# Designing a minibinder for the DUF4116 domain-containing protein of Streptobacillus moniliformis

Target sequence: MDWNNKELVLLEVKKNGWSLKYASDRLKDDKEIVLEAVKRYGGSLNYASNRLKDDEEIVLEAVKKYCWSLEYASDRLKDDEEIILEAVKKNGGSLKYASDRLKNDNNFLLELLELYNIKLYDLIAENI

Starting binder: MPSYSPEDTVRFVGGRLVEAQGSPELEAKFRRALESGDLAELIRIFLAAYDEVDLETVKAAVKEFLARQ

Predicted complex (target, then binder):
Amino acid sequence: MDWNNKELVLLEVKKNGWSLKYASDRLKDDKEIVLEAVKRYGGSLNYASNRLKDDEEIVLEAVKKYCWSLEYASDRLKDDEEIILEAVKKNGGSLKYASDRLKNDNNFLLELLELYNIKLYDLIAENI
Amino acid sequence: MPSYSPEDTVRFVGGRLVEAQGSPELEAKFRRALESGDLAELIRIFLAAYDEVDLETVKAAVKEFLARQ
């Protein structure tokens, strides 16, 4: 497999998103390749270039697929409320990867709590 | 229907979820946050605990909270 051939690598990541690990550094910085990889497996964000770990579209897609991929996002995006909200929707424990600012932001934490308050009352409304 | 305050919910339900995890260290941490009024810490502990306990424990805690209102 020629891991510097974009067409071949694109086909491979469509089958196995984690195979981004073997792509050349050039293709780990290719937004089309990386976006396709994270759509298949959000954890592929780990292998993206630092530039693409700072790409809002890439990171949001990765976190929606696998909230724990938030660990690999840039520090700027760990301070992004929309991205943290999407991760916490999947699992509240992912908040540990958010910036210290957001982890101590009372207004933001109350927004997260309100989301979970709705989840709690929906559980009871299901009549069991 | 009256909206129950998220703050009151996290205090009560969070306490029950922390108790269910069975960690004396976590219980002490949650109690200190309650006593000091550290709402941010209460929320962080609650969010982490929510997915660590089974669904029936969560439901029982919410039902108990609502019954006390």
């Amino acid at each position: 497999m020629d891991w510097n051939n974009k067409e071949l690598v694109l086909l491979e990541v469509k089958k196995n998103g984690w195979s981004l690990k073997y792509a050349s550094d050039r293709l780990k910085d290719d937004k089309e390749i990386v976006l396709e990889a994270v759509k298949r497996y959000g954890g592929s964000l780990n292998y993206a270039s630092n530039r693409l770990k700072d790409d809002e579209e890439i990171v949001l897609e990765a976190v929606k697929k696998y909230c724990w991929s938030l660990e690999y996002a840039s520090d700027r995006l760990k301070d992004d409320e929309e991205i943290i909200l999407e991760a916490v929707k999947k699992n509240g424990g992912s908040l540990k990867y958010a910036s210290d600012r957001l982890k101590n932001d009372n207004n933001f934490l109350l927004e997260l709590l309100e989301l979970y308050n709705i989840k709690l009352y929906d559980l009871i409304a299901e009549n069991i | 229907m009256p909206s129950y305050s998220p703050e009151d919910t996290v205090r009560f339900v969070g306490g029950r979820l922390v108790e269910a995890q069975g960690s004396p260290e976590l219980e002490a941490k949650f109690r200190r946050a309650l006593e000091s009024g550290d709402l941010a810490e209460l929320i962080r502990i609650f969010l982490a605990a929510y997915d660590e306990v089974d669904l029936e424990t969560v439901k029982a805690a919410v039902k108990e909270f609502l019954a006390r209102q």

All structures and outcomes here are computed predictions, plausible but untested by experiment.

## Along the binder's helix 3

Problem 1. Rate F46L as a replacement in the starting binder, our first parent (the best design so far).

Solution. Very harmful to predicted binding. The binder's F46 lies against the target's L113, Y116 and L120, and with leucine the complex cannot be placed reliably. Leucine is still hydrophobic, but probably lacks the breadth to cover this patch.

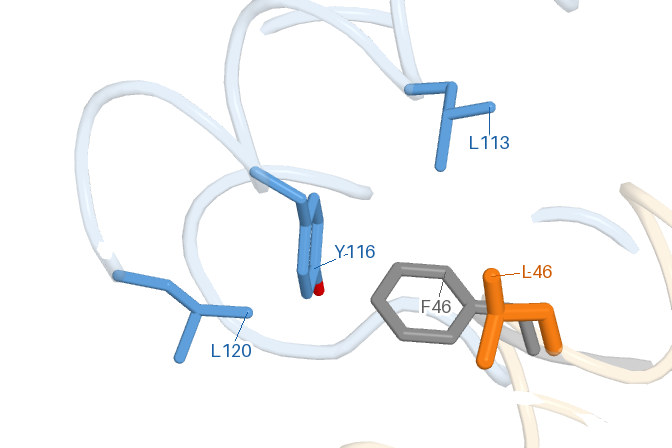
F46L beside the target's L113, Y116 and L120, with the old side chain gray, the new one orange and target residues blue. Only one of the repeated predictions is pictured each time, with dashes for its possible hydrogen bonds; the discussion ignores those that don't recur across predictions.

Problem 2. If the Y50Q variant were made, would it lose its grip on the target?

Solution. Yes, its predicted grip loosens greatly. One helical turn beyond F46, the binder's Y50 rests against the target's Y116, K119 and L120. Glutamine yields no dependable binding arrangement, plausibly because a small polar amide cannot replace the ring's flat surface.

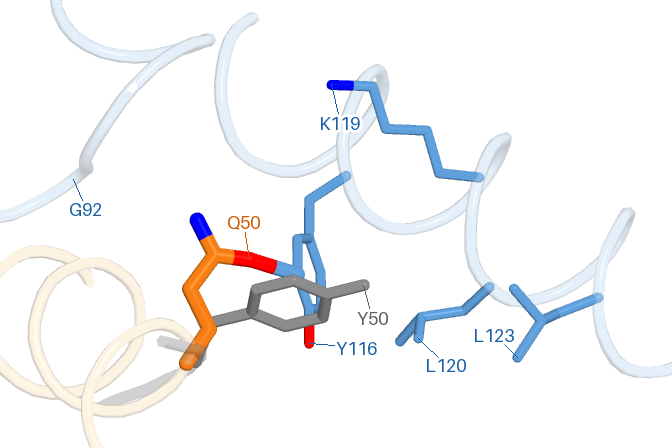
Y50Q with the target's Y116, K119 and L120.

Problem 3. Would you expect Y50R to help the binder engage the target?

Solution. No, it should hinder engagement severely. The position of the binder again becomes uncertain. Arginine has length and a flat tip, but it is flexible, and it would bring positive charge near the target's K119.

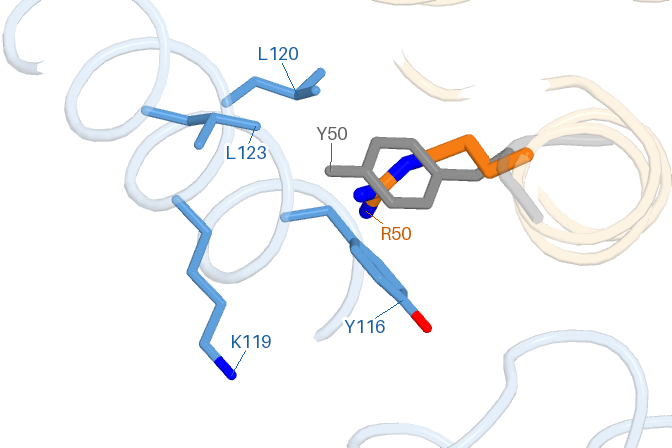
Y50R near the target's Y116, K119, L120 and L123.

Problem 4. Is the Y50K variant better than, worse than or the same as the parent?

Solution. Far worse, by prediction. Lysine keeps the contact with the target's Y116 but gives up K119 and L120. Among other shifts, the binder's L55 and K59 leave the target's L123. These replacements together suggest that position 50 needs its ring, so Y50 stays.

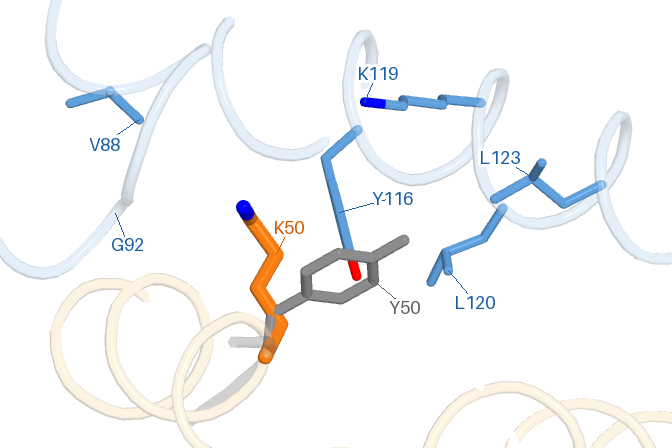
Y50K among the target's Y116, K119, L120 and L123.

Problem 5. How should the A40I variant be ranked against the parent?

Solution. Far below it in predicted binding. The binder's A40, early in helix 3, only grazes the target's N106 and L109. With isoleucine, no credible complex emerges. A light contact need not mean spare room, and the branched side chain may crowd the partners apart.

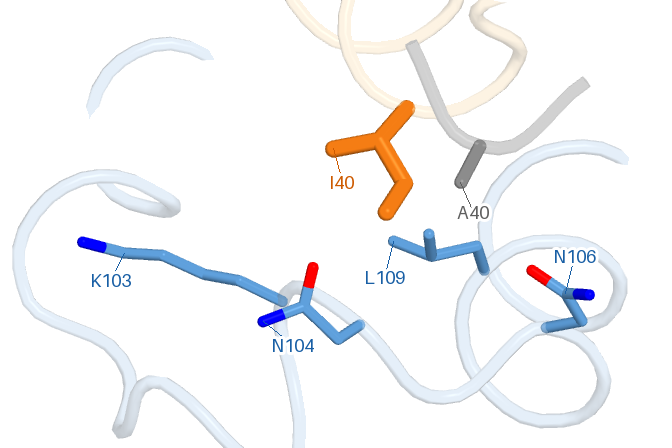
A40I facing the target's K103, N104, N106 and L109.

## Helix 4 and the approach to helix 3

Problem 6. Were the binder to carry L66D, how would it fare relative to the parent?

Solution. Likely better, and this variant becomes the parent. The binder's L66, late in helix 4, lies against the target's Y121. Aspartate touches the target's I124 instead, while the binder's P2 gains contact with Y121. A short, charged side chain may suit this partly exposed edge and leave room for the binder's N-terminus, though the contacts alone do not establish why.

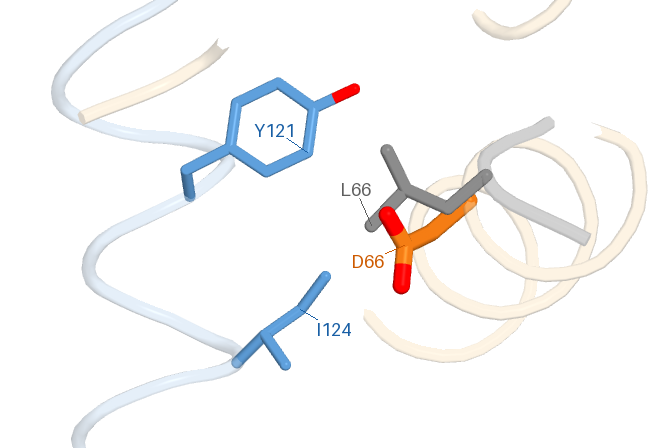
L66D beside the target's Y121 and I124.

## Around the start of helix 3

Problem 7. Rate G37P as a replacement in the new parent.

Solution. Harmful, most likely. Position 37 lies in the binder's loop before helix 3, and neither residue makes lasting contact with the target, so contacts do not explain the result. Proline may forbid a backbone shape that glycine allows.

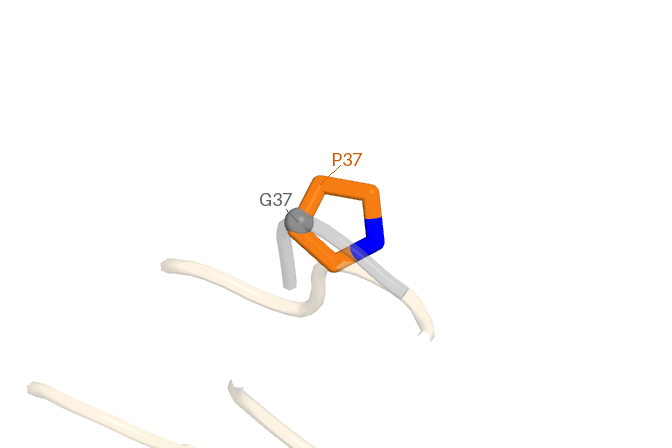
G37P, with no target residue near enough to be drawn.

Problem 8. Would the L39D variant lose its grip on the target?

Solution. Yes, its grip is predicted to loosen. The binder's L39 brushes the target's L110, whereas aspartate makes no stable contact. New hydrogen bonds appear elsewhere, but the binder's F46 loses the target's L120, and its V62 loses Y121. Charge probably fits poorly at the start of helix 3, beside a hydrophobic patch.

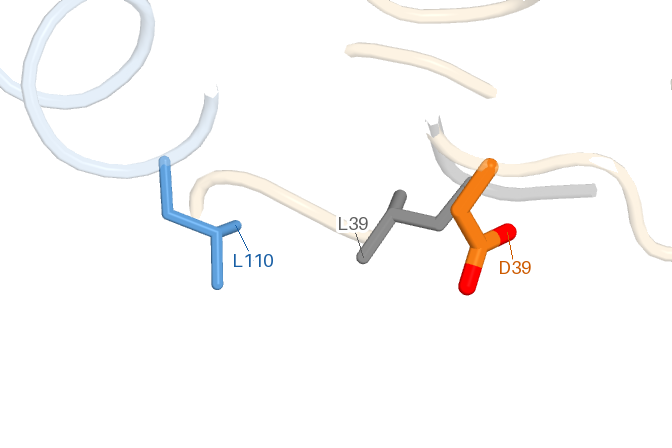
L39D near the target's L110.

## Helices 3 and 1

Problem 9. Would you expect I43E to help the binder engage the target?

Solution. No, it should be a major hindrance. The binder's I43, in helix 3, nestles among the target's L109, L110 and L113, and glutamate leaves the docking unresolved. Burying a carboxylate among leucines would cost it its water without supplying any polar partner.

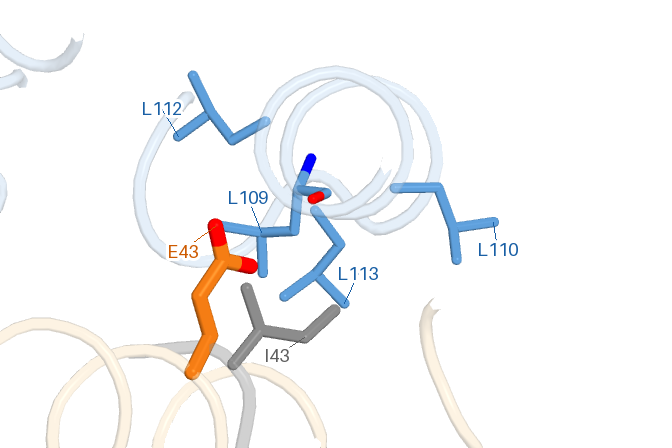
I43E among the target's L109, L110, L112 and L113.

Problem 10. Is Y50Q, now added to the parent carrying L66D, better, worse or the same?

Solution. Far worse in the prediction, as before. This time glutamine touches and hydrogen-bonds to the target's Y116, but the contacts with K119 and L120 disappear. The binder's F46 also loses L120. The hydrogen bond seems a poor exchange for the ring's broad coverage.

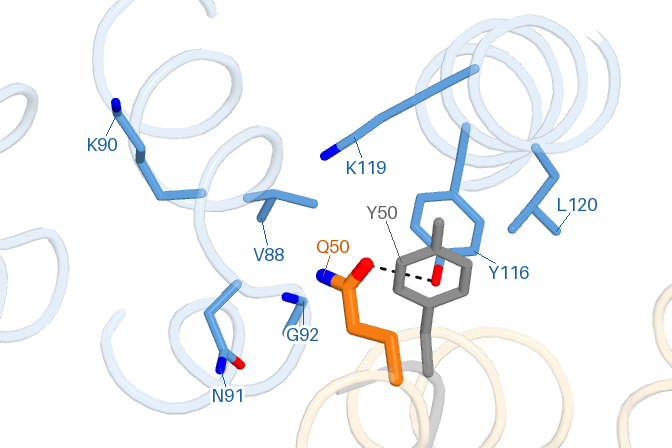
Y50Q with the target's G92, Y116, K119 and L120.

Problem 11. How should the T9W variant be ranked against the parent?

Solution. Above it in predicted binding, so T9W joins L66D in the parent. The binder's T9, in helix 1, hydrogen-bonds to the target's N117. Tryptophan instead spreads across L113, N117 and L120 and hydrogen-bonds to Y121. The binder's M1 gains the target's Y121, and its P6 and L39 meet L110. Some contacts go, including that of the binder's F46 with L120, but the large ring system appears to compensate by combining hydrophobic coverage with a polar link.

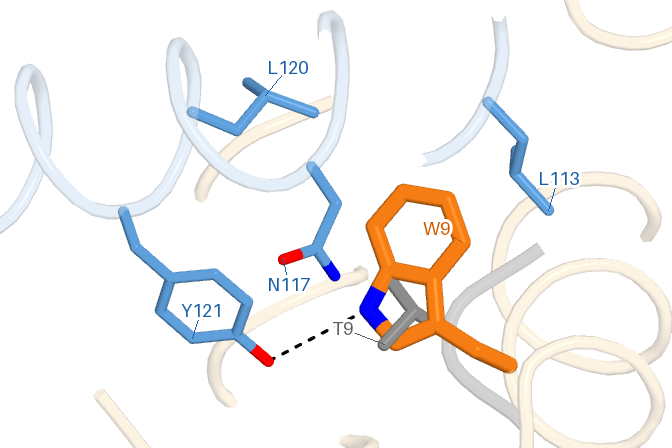
T9W against the target's L113, N117, L120 and Y121.

Problem 12. Were the binder to carry I43L, how would it fare?

Solution. Likely far worse than the parent. Isoleucine fits against the target's L109, L110 and L113, yet its isomer gives no trustworthy complex. Leucine branches one carbon farther from the backbone. Taken with I43E, this suggests that the site demands a particular shape as well as hydrophobicity.

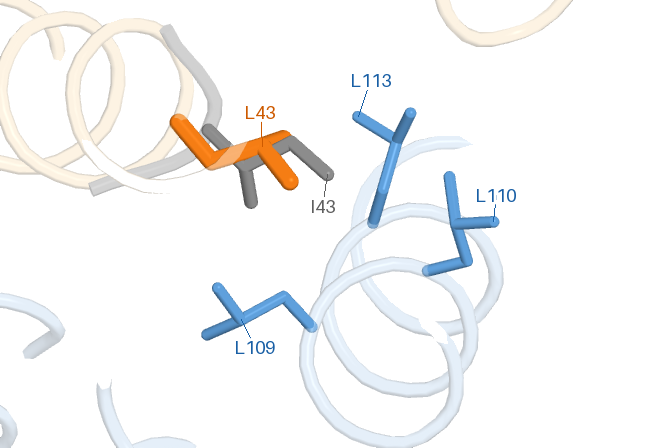
I43L beside the target's L109, L110 and L113.

## Across the interface and its rim

Problem 13. Rate D51N as a replacement in the parent.

Solution. Neutral, most likely, and the parent keeps D51. This helix 3 residue touches the target's N91. Asparagine preserves that contact and adds a hydrogen bond to it, while the binder's R44 loses the target's L109 and its L47 loses V88. The changes may offset each other, and the negative charge seems dispensable.

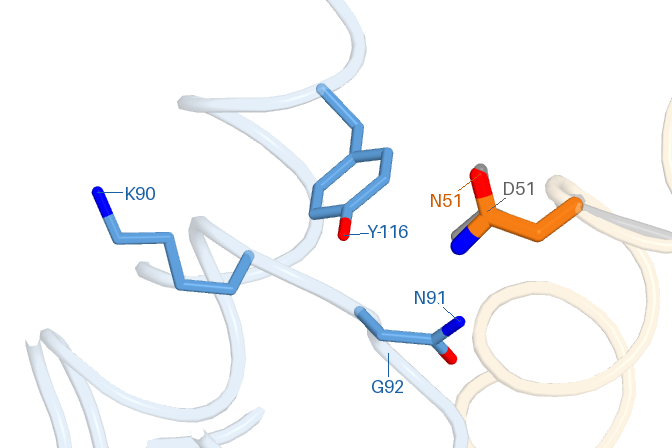
D51N near the target's K90, N91, G92 and Y116.

Problem 14. If the F65Q variant were made, would it lose its grip?

Solution. Yes, the modelled grip weakens sharply. The binder's F65, in helix 4, only skims the target's Y121, and glutamine has no persistent contact. More tellingly, the binder's W9 loses both its contact with the target's L113 and its hydrogen bond to Y121. F65 may work indirectly, by supporting the fold that positions W9.

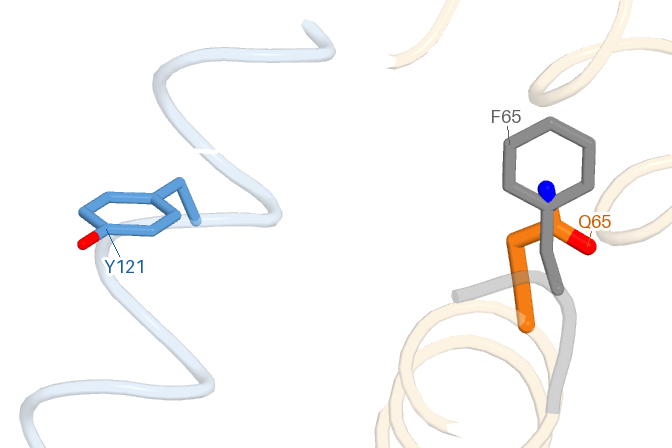
F65Q beside the target's Y121.

Problem 15. Would you expect W9Y to help the binder engage the target?

Solution. No, it should hinder engagement greatly. Tyrosine still touches the target's L113 and N117, but loses L120 and the hydrogen bond to Y121. The binder's L39, I43 and F46 also lose contacts, despite gains elsewhere. Tryptophan's larger surface and the placement of its ring NH probably provide a fit that neither tyrosine nor threonine can match.

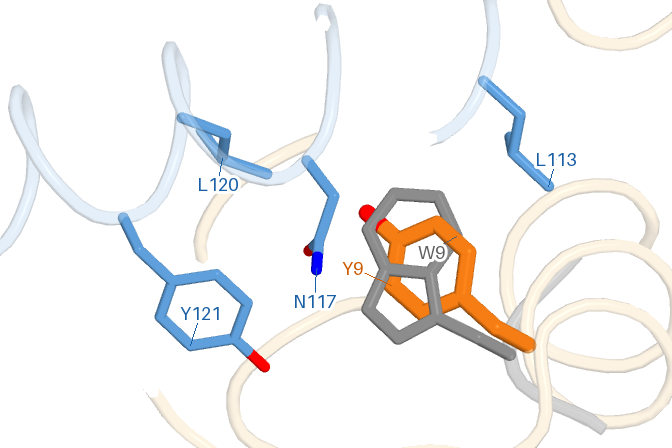
W9Y with the target's L113, N117, L120 and Y121.

Problem 16. Is the A48I variant better than, worse than or the same as the parent?

Solution. Worse, as predicted. The binder's A48, in helix 3, lightly touches the target's G92 and G93. Isoleucine forms no steady contact of its own, while the binder's L47 loses the target's L112 and its Y50 loses K119. Extra bulk facing the target's backbone may nudge the helix out of place.

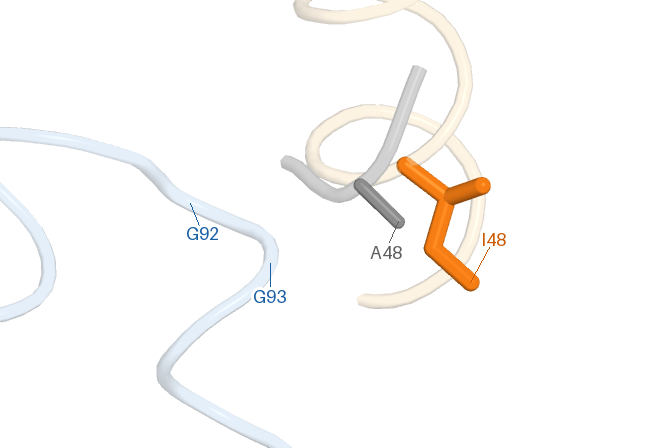
A48I opposite the target's G92 and G93.

Problem 17. How should the K63R variant be ranked against the parent?

Solution. About level in predicted binding, so K63 stays. This helix 4 lysine leans against the target's I124, which arginine only grazes. Both side chains are long and positive, and the thinner contact appears to matter little at this edge.

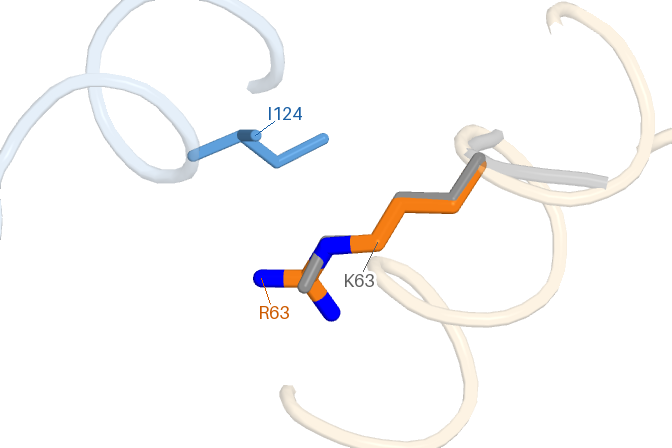
K63R next to the target's I124.

Problem 18. Were the binder to carry F46K, how would it fare?

Solution. Likely far worse than the parent. Here the binder's F46 contacts the target's L113 and Y116, and with lysine no convincing complex forms. Lysine removes the ring and brings charge to a hydrophobic site. Since leucine also fares badly, the ring's size and shape probably matter most.

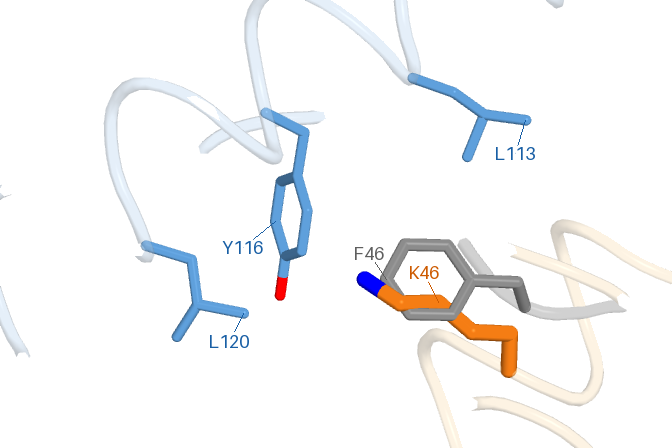
F46K near the target's L113, Y116 and L120.

## What this target wants from a binder

The best design carries T9W+L66D. It is predicted to bind far better than the starting binder, with a confidently modelled interface.

Final binder: MPSYSPEDWVRFVGGRLVEAQGSPELEAKFRRALESGDLAELIRIFLAAYDEVDLETVKAAVKEFDARQ

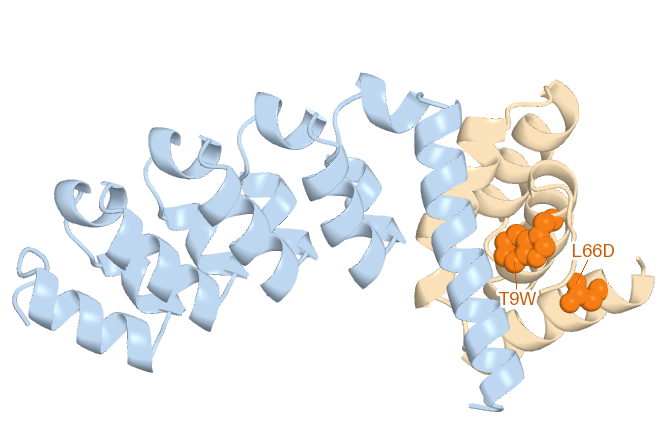
The final complex, with the target pale blue, the binder pale orange and the side chains changed from the start as orange spheres.

The predictions favor close hydrophobic coverage of the target's helical surface from L109 to I124. On the binder's helix 3, they favor isoleucine at 43 against the target's L109, L110 and L113, phenylalanine at 46 against L113 and Y116, and tyrosine at 50 against Y116, K119 and L120. On helix 1, they favor tryptophan at 9, which spans the target's L113 to L120 and hydrogen-bonds to Y121.

At the edge, aspartate is preferred to leucine at binder position 66, and in the final model it too hydrogen-bonds to the target's Y121. Position 51 tolerates aspartate or asparagine, and 63 lysine or arginine. The binder's R44, L47, L55, V58 and V62 also contribute contacts, but no round tests them.

The predictions disfavor charge at binder positions 39, 43, 46 and 50, added bulk at 40 and 48, proline at 37, and loss of the ring at 65. They also warn against seemingly conservative replacements such as I43L, F46L and W9Y, because the center of this interface appears to select for shape as well as chemistry.